The surface this nanobody covers is a helical patch on a DUF4351 domain-containing protein from Okeania sp. KiyG1. Leucines and an isoleucine give the patch a hydrophobic character, while asparagines, a threonine and basic residues offer polar groups alongside them. All structures and binding effects described here are computed, so however reasonable they look, none has been measured.

The target sequence is: MEFLSTIEELAIERGQKIGQEIGQEIGAKANCRQNILDLLEKRFNSLPETLIKAINEINDLALLKRLLLETITVNSVAEFEELIKDDSFREN

The starting nanobody is: DVQLQESGGGLVQAGGSLRLSCAASGSIPRPLLRGWWRQAPGKEREFVARIYDYSDTYLADSVKGRFTISIDSAENTLALQMNRLKPEDTAVYYCFALAGSSYWGQGTQVTVSS

Predicted complex (target, then binder):
């Protein structure tokens, strides 16, 4: 019969919580990227492969959330691409 | 799987009014950003208006002062009141929603005759 000490049980629970938090952030980024791509494609039909790659390479969740809101109001794919390259937009 | 459906489109004379509605086939979580795009023949889908939750609104310059976006809280339906319509407002109007996932409708035709 094997048992876990109270310290071992707390360490396991802590590791599971940390793993859950990491997975939630990875999932949030992936979801945000997918929504950006879906909305841009819905509005503009096709996207340059370079833009798709650039969006998929963004790992800053706050930036992804700002870009997601911009997919609704930009007037063109080119305007959206300029936002991705804008150092001032990226820093906030 | 949630679907959005627009209604209220049709043919109207210039200077007239129409009210579009958008309903969801299921629950969409909050916070919820909702709005309207439109597409005239041969054009890209143009931003018209969006509302965050119930009160934070933003409208495109081309429709500001003529269109109003709102939520009917009793029925939780998105509405676009379009007044003083012009022929250049002729388009297919699409509703969209953004909350965790993105949703959009099939569109409703608005035709404004001179």
């Amino acid at each position: 019969m094997e048992f876990l000490s109270t310290i071992e049980e707390l360490a396991i629970e802590r590791g599971q919580k940390i793993g859950q938090e990491i997975g939630q952030e990875i999932g949030a980024k992936a979801n945000c990227r997918q929504n950006i791509l879906d909305l841009l494609e819905k509005r503009f039909n096709s996207l340059p492969e370079t833009l798709i790659k650039a969006i998929n390479e963004i790992n800053d969740l706050a930036l992804l959330k700002r870009l997601l809101l911009e997919t609704i109001t930009v007037n063109s794919v080119a305007e959206f691409e300029e936002l991705i390259k804008d150092d001032s937009f990226r820093e906030n | 799987d949630v679907q959005l459906q627009e209604s209220g489109g049709g043919l109207v004379q210039a200077g007239g009014s129409l009210r579009l509605s958008c309903a969801a086939s299921g629950s969409i979580p909050r916070p919820l950003l909702r709005g309207w795009w439109r597409q005239a023949p041969g054009k890209e889908r143009e931003f018209v208006a969006r509302i965050y939750d119930y009160s934070d609104t933003y409208l495109a310059d081309s429709v500001k002062g003529r269109f109003t976006i709102s939520i009917d809280s009793a029925e939780n339906t998105l509405a676009l009141q379009m007044n003083r319509l012009k022929p250049e407002d002729t388009a297919v109007y699409y509703c969209f929603a953004l909350a965790g996932s993105s949703y959009w409708g099939q569109g409703t035709q608005v035709t404004v005759s001179s």

Residues are numbered sequentially along each chain, without an antibody numbering scheme. In the starting model, the target's I72 is surrounded by binder residues L33 in CDR1, W37 and F47 in the framework, and F96 and L98 in CDR3. Target L39 meets the binder's W37, L98, S102 and W104. Hydrogen bonds link CDR3 to target N31 and N35, and framework R45 to target K42 and R43. Every mutation is made in the binder and judged against the running best, initially this design.

Round 1 makes L98I in CDR3, where the leucine rests against target L39, L68 and I72. The mutation is predicted to be neutral and is not kept. Isoleucine touches the same residues, while binder L33 gains target L69 and binder R50 gains target I72. An aliphatic side chain of equal size apparently serves as well despite its different branching.

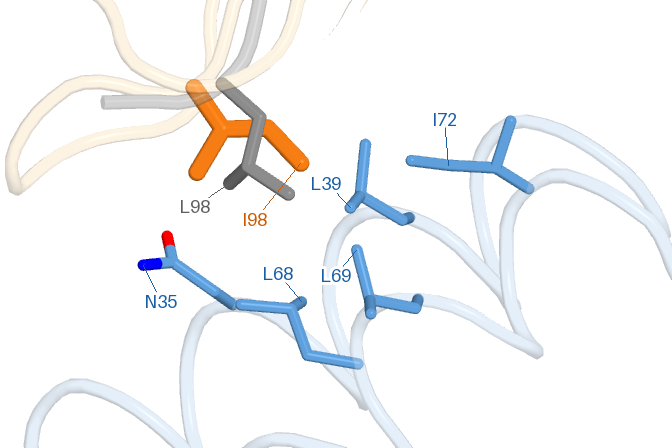
L98I beside target L39, L68 and I72, with the old side chain in gray, the new one in orange and target residues in blue. Throughout, dashed lines are the polar contacts of just the one model drawn; the text goes by what most predictions agree on, which may be fewer bonds.

Round 2 tries L98F, placing an aromatic ring where leucine meets target L39, L68 and I72. Predicted binding is much weaker. The complex cannot be modelled reliably, so there are no new contacts to inspect, but a larger, rigid ring may fit poorly among these side chains.

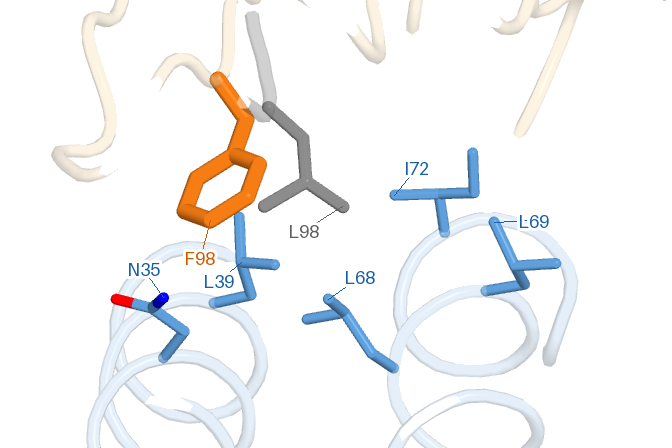
L98F with target L39, L68 and I72.

Round 3 combines Y58M, L98K, G100S and S102W. Y58 in CDR2 lies against target T73, L98 sits on the hydrophobic patch, G100 hydrogen-bonds to target N31 and N35, and S102 contacts target N35 and L39. The set is expected to hurt, and it yields no dependable binding geometry. Burying a lysine's charge or accommodating a tryptophan could be costly, though neither effect is isolated.

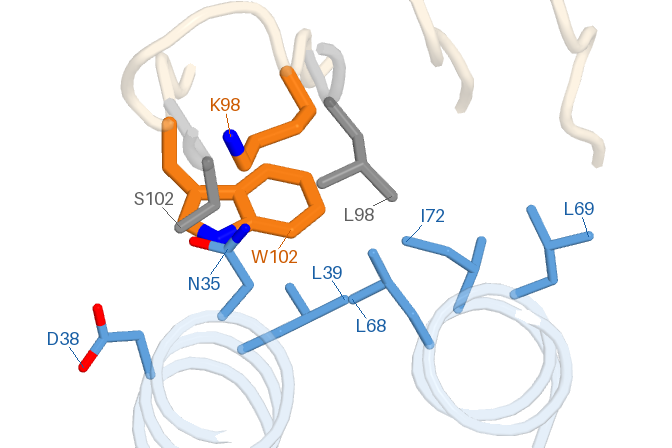
S102W and L98K near target N35, L39, L68 and I72.

In round 4, F96M replaces the CDR3 phenylalanine that leans on target I72. The modelled interaction gets weaker. The binder's placement becomes uncertain; perhaps flexible methionine, although hydrophobic, cannot reproduce the flat surface of the ring.

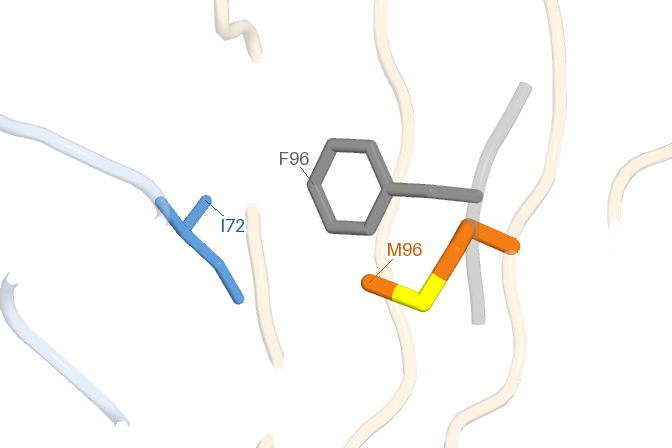
F96M next to target I72.

Round 5 makes S101A, removing the hydroxyl from a CDR3 serine that only grazes target N31 and N35. Predicted binding is about the same, and the serine stays. Alanine still brushes N35, while the binder's neighboring S102 loses its hydrogen bonds to that residue. This suggests that those bonds contribute little overall, as often happens when water can supply equivalent partners.

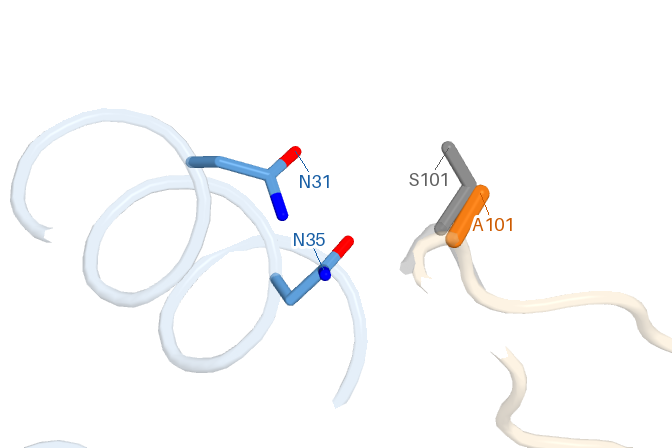
S101A beside target N31 and N35.

Round 6 rewrites much of CDR3 with L98P, G100N, S101Y and S102T, a stretch that runs from the target's hydrophobic patch to its N31 and N35. The predicted effect is negative. No trustworthy complex emerges. Introducing proline and removing glycine both restrict the backbone, so a change in loop shape is one possible cause.

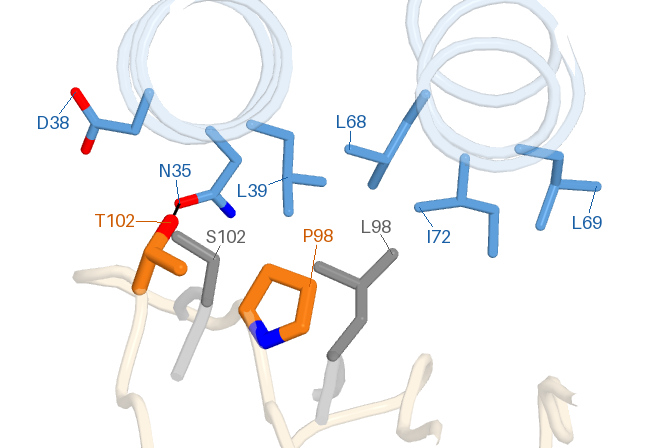
L98P and S102T with target N35, L39, L68 and I72.

Round 7 tests F96Y, adding a hydroxyl to the ring that contacts target I72. This is predicted to be strongly deleterious. Without a reliable bound structure the reason is conjecture, but the hydroxyl may be crowded, or shielded from water with no hydrogen-bond partner.

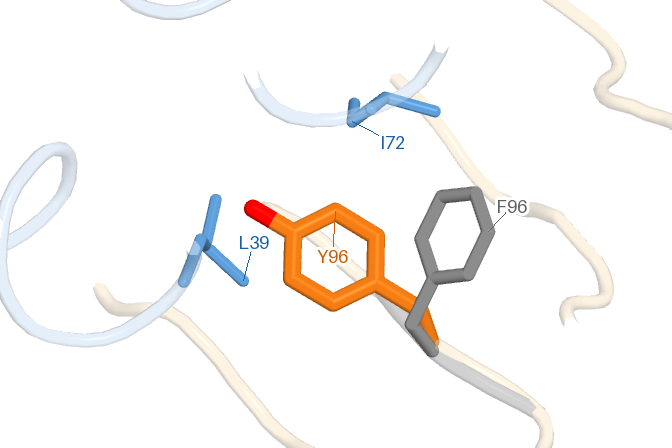
F96Y, with the variant laid onto the earlier design's pose, near target L39 and I72.

Round 8 brings together Y58F, F96L, G100D and S101Y. The original aromatics touch target T73 and I72, respectively, and the glycine and serine lie by target N31 and N35. The modelled interaction gets much weaker, with no well-defined arrangement of the partners. Losing the ring at 96 would be consistent with round 4, but any of the other mutations could contribute.

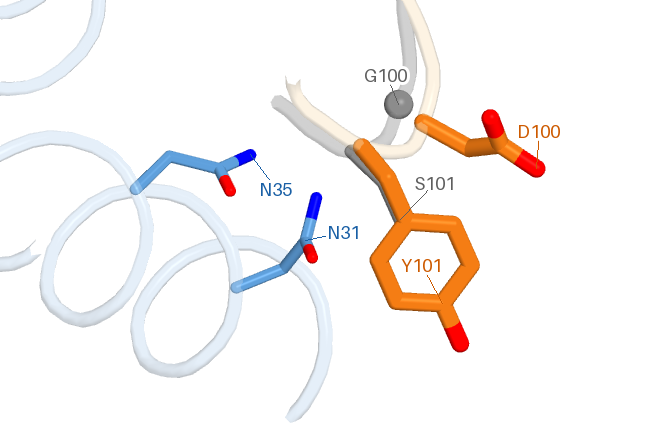
G100D and S101Y near target N31 and N35.

Round 9 makes P29S, P31F and R34M in CDR1 and Y54G in CDR2. None of the original residues holds a steady contact with the target. The combination is expected to hurt. The binder can no longer be placed with confidence, and direct contacts do not explain why; these residues may help shape the loops.

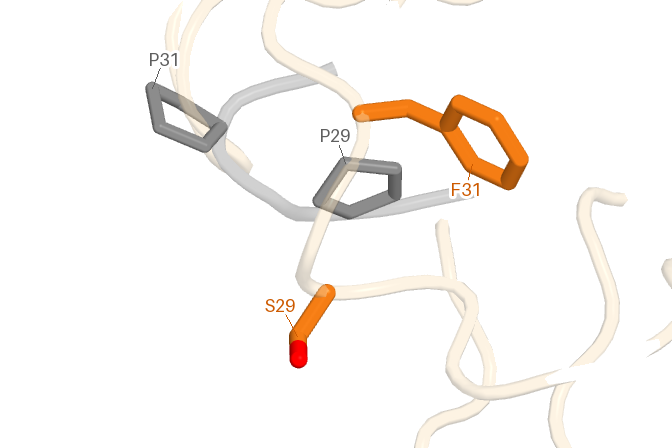
P29S and P31F, with no target residue close enough to be drawn.

In round 10, L33V shortens the CDR1 leucine that sits against target I72. Predicted binding is stronger, and this variant becomes the running best. Valine keeps the I72 contact, and in CDR2, R50 now reaches target I72 and Y52 reaches target L69. Binder W37 stops packing against I72, and S102 loses its side-chain hydrogen bond to target N35. The smaller residue plausibly lets CDR2 settle closer, outweighing those losses.

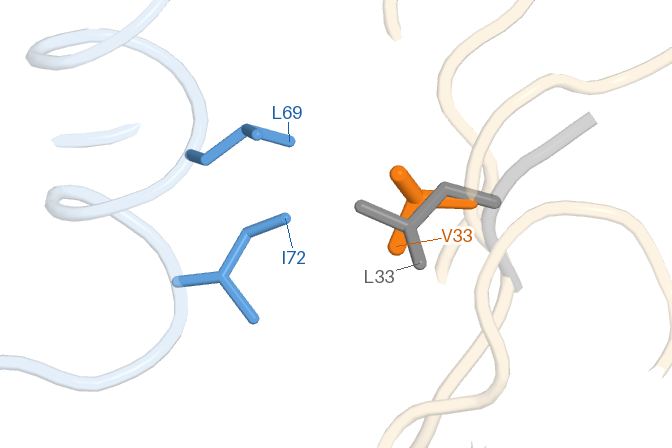
L33V with target L69 and I72.

Round 11 adds I28V to the new running best, trimming a CDR1 isoleucine that has no lasting target contact. The predicted effect is strongly negative. Valine makes no steady contact either, so the interface offers no explanation. The missing methyl group might matter for packing within the nanobody.

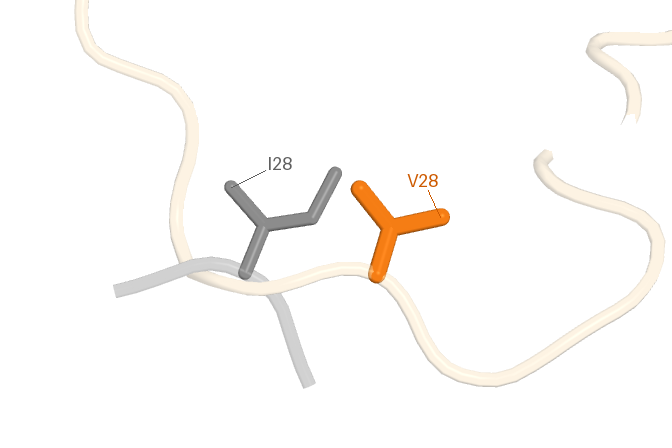
I28V, with no target residue near enough to appear.

Round 12 makes L98V, at a leucine that in the running best lies against target L68. The mutation is predicted to be neutral and is set aside. Valine touches target L39 instead, and binder S102 regains its side-chain hydrogen bond to target N35. One hydrophobic contact seems to substitute for another.

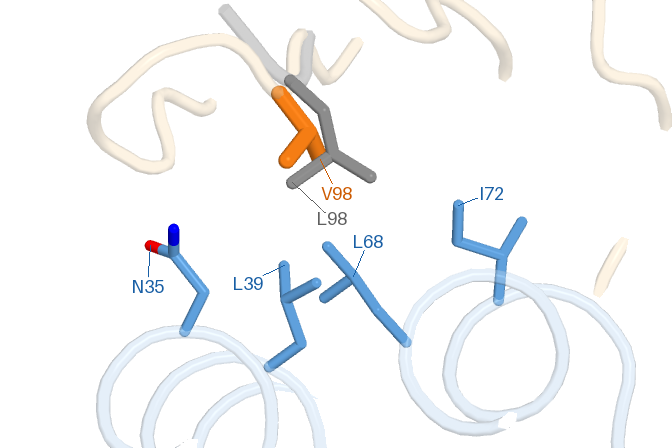
L98V among target N35, L39, L68 and I72.

Round 13 introduces Y58K, exchanging the CDR2 tyrosine on target T73 for a flexible, positively charged residue. The mutation is expected to help, and it joins L33V in the running best. Lysine only skims T73, so added contact does not account for the gain. It may suit a solvent-exposed edge or complement the target's overall negative charge, although no salt bridge is seen.

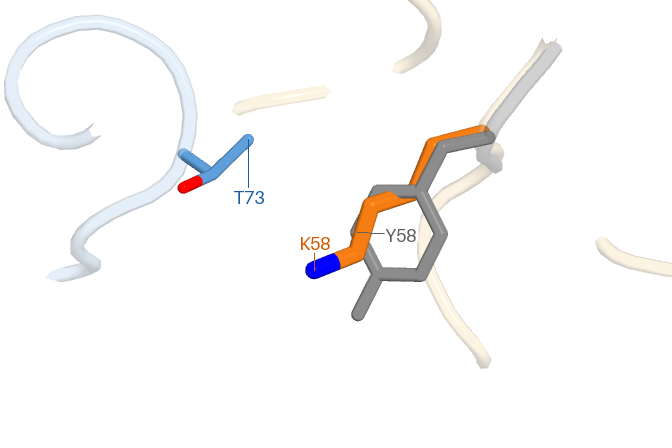
Y58K beside target T73.

Round 14 combines V33T, F96S, L98T and S102P. V33 and F96 both touch target I72, L98 now meets target N35 and L68, and S102 contacts target N35 and L39. Predicted binding is far weaker, and no credible bound arrangement is found. Hydroxyl-bearing replacements probably cover the hydrophobic patch poorly, and proline cannot donate a backbone hydrogen bond, but their shares cannot be separated.

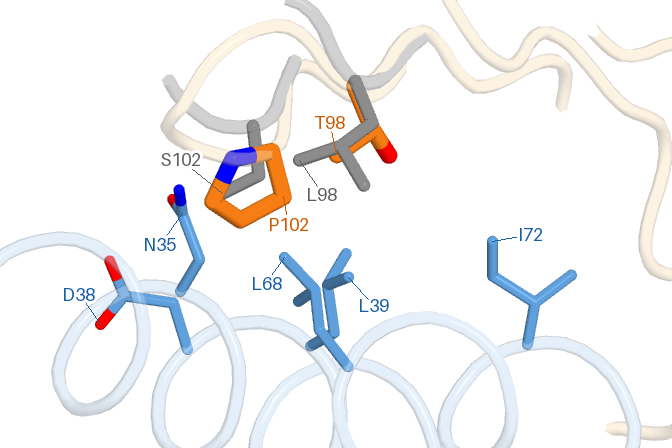
L98T and S102P, with the variant laid onto the earlier design's pose, near target N35, L39, L68 and I72.

Round 15 repeats F96Y, now with V33 and K58 present and the phenylalanine still against target I72. It is again predicted to be strongly deleterious. This time contacts can be read: tyrosine still touches I72, but binder R45 loses its hydrogen bond to the backbone of target K42. The hydroxyl may nudge the interface out of register or be costly to bury.

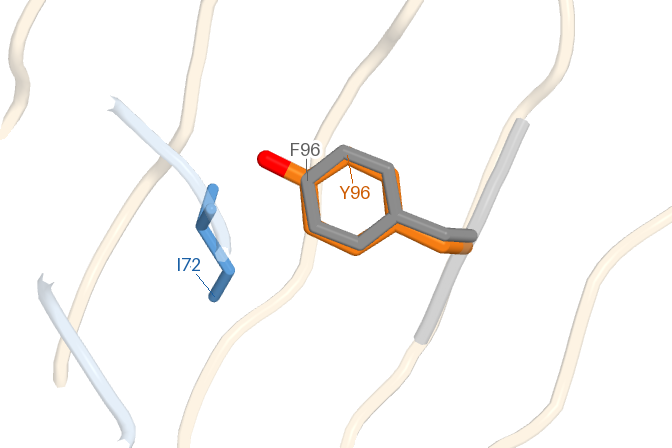
F96Y next to target I72.

Round 16 makes Y52I, L98V, S101G and S102A. Y52 rests on target L69 and L98 on target N35 and L68. S101 grazes N35, while S102 bonds to it through the backbone and touches target L39. The predicted effect is positive, and all four mutations enter the running best. I52 keeps L69, which binder V33 now reaches too, and V98 and A102 both lie against L39, with the backbone bond from 102 gone. Compact nonpolar residues may fit these leucines better. L98V alone was neutral on an earlier design, and no single mutation can be credited.

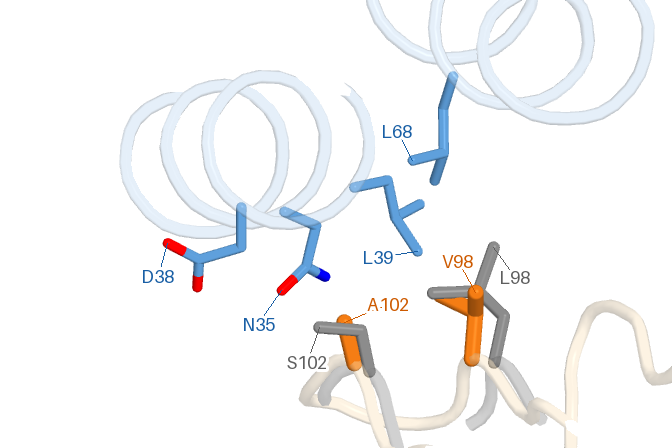
L98V and S102A with target N35, D38, L39 and L68.

Round 17 tries L32F, R50A, K58Q and A102S. L32 and K58 lightly brush target L68 and T73, respectively, while R50 presses on target I72 and A102 on target L39. The modelled interaction gets much weaker. F32 gains packing against target L68 and L69, and S102 hydrogen-bonds to target N35 while keeping L39, but A50 and Q58 have no steady contact and binder V33 loses L69. The losses, perhaps including two positive charges, seem to outweigh the new contacts.

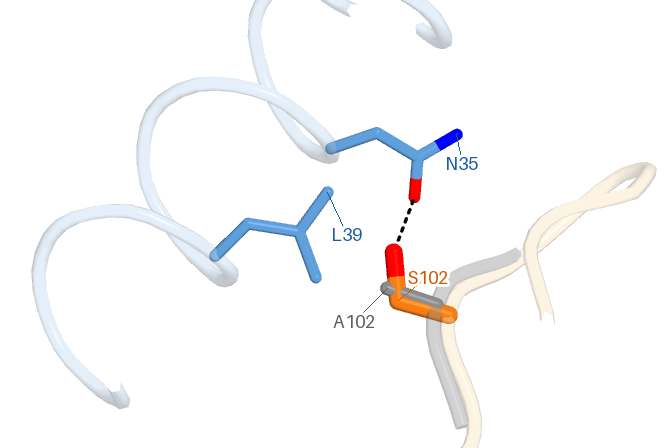
A102S beside target N35 and L39.

In round 18, V33W puts the largest side chain where valine touches target L69 and I72. It is expected to hurt considerably. Tryptophan keeps both contacts and adds target L68, but binder V98 comes away from target L39. The bulky ring may prop the surfaces apart, which fits valine's predicted advantage over leucine here.

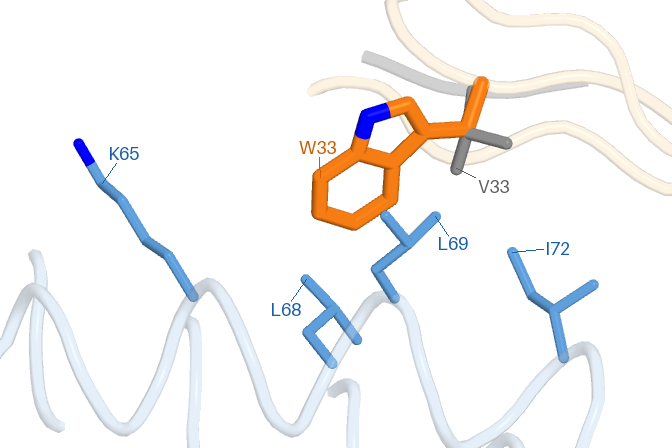
V33W with target K65, L68, L69 and I72.

Round 19 combines R50K, K58R, F96W and V98I, each staying within its chemical class. R50 and F96 contact target I72, K58 skims target T73, and V98 meets target L39. Predicted binding is much weaker, and the geometry of the complex is unresolved. Given the other results at 96, the larger ring is a reasonable suspect, though it is not tested alone.

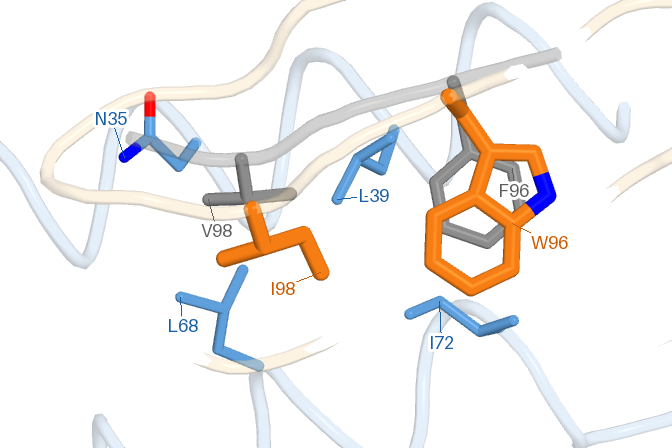
V98I and F96W near target L39, L68 and I72.

The best design overall comes from round 16 and carries L33V, Y52I, Y58K, L98V, S101G and S102A. Its predicted binding is much stronger than that of the starting nanobody, and its interface is modelled with moderate confidence.

Its sequence is: DVQLQESGGGLVQAGGSLRLSCAASGSIPRPLVRGWWRQAPGKEREFVARIIDYSDTKLADSVKGRFTISIDSAENTLALQMNRLKPEDTAVYYCFAVAGGAYWGQGTQVTVSS

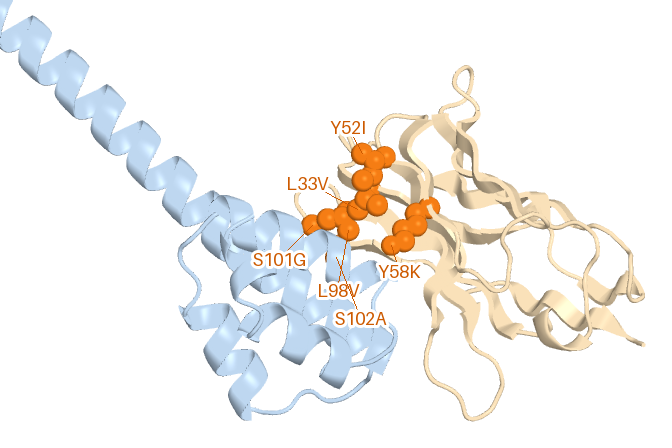
The whole final complex, with the target in pale blue, the binder in pale orange and side chains that differ from the start as orange spheres.

The predictions favor a closely fitting nonpolar cover over target L39, L69 and I72. Around I72, that means phenylalanine at binder position 96 and a small valine at 33, supported by F47 and R50. Target L69 is met by V33 and I52, and target L39 by V98 and A102 together with W37 and W104. Leucine, isoleucine and valine all appear acceptable at 98, and lysine is preferred to tyrosine at 58, beside target T73. The best model also retains hydrogen bonds from binder W37, R45 and the G100 backbone, though their individual value is untested, whereas those from 102 to target N35 look dispensable.

The predictions disfavor bulky aromatics at 33 and 98, tyrosine or methionine at 96, and shortening I28, even though it makes no steady target contact. On the weaker evidence of combined mutations, they also argue against polar residues or proline over the hydrophobic patch. On this surface, they favor side chains of fitting size and shape over ones that simply touch more of the target.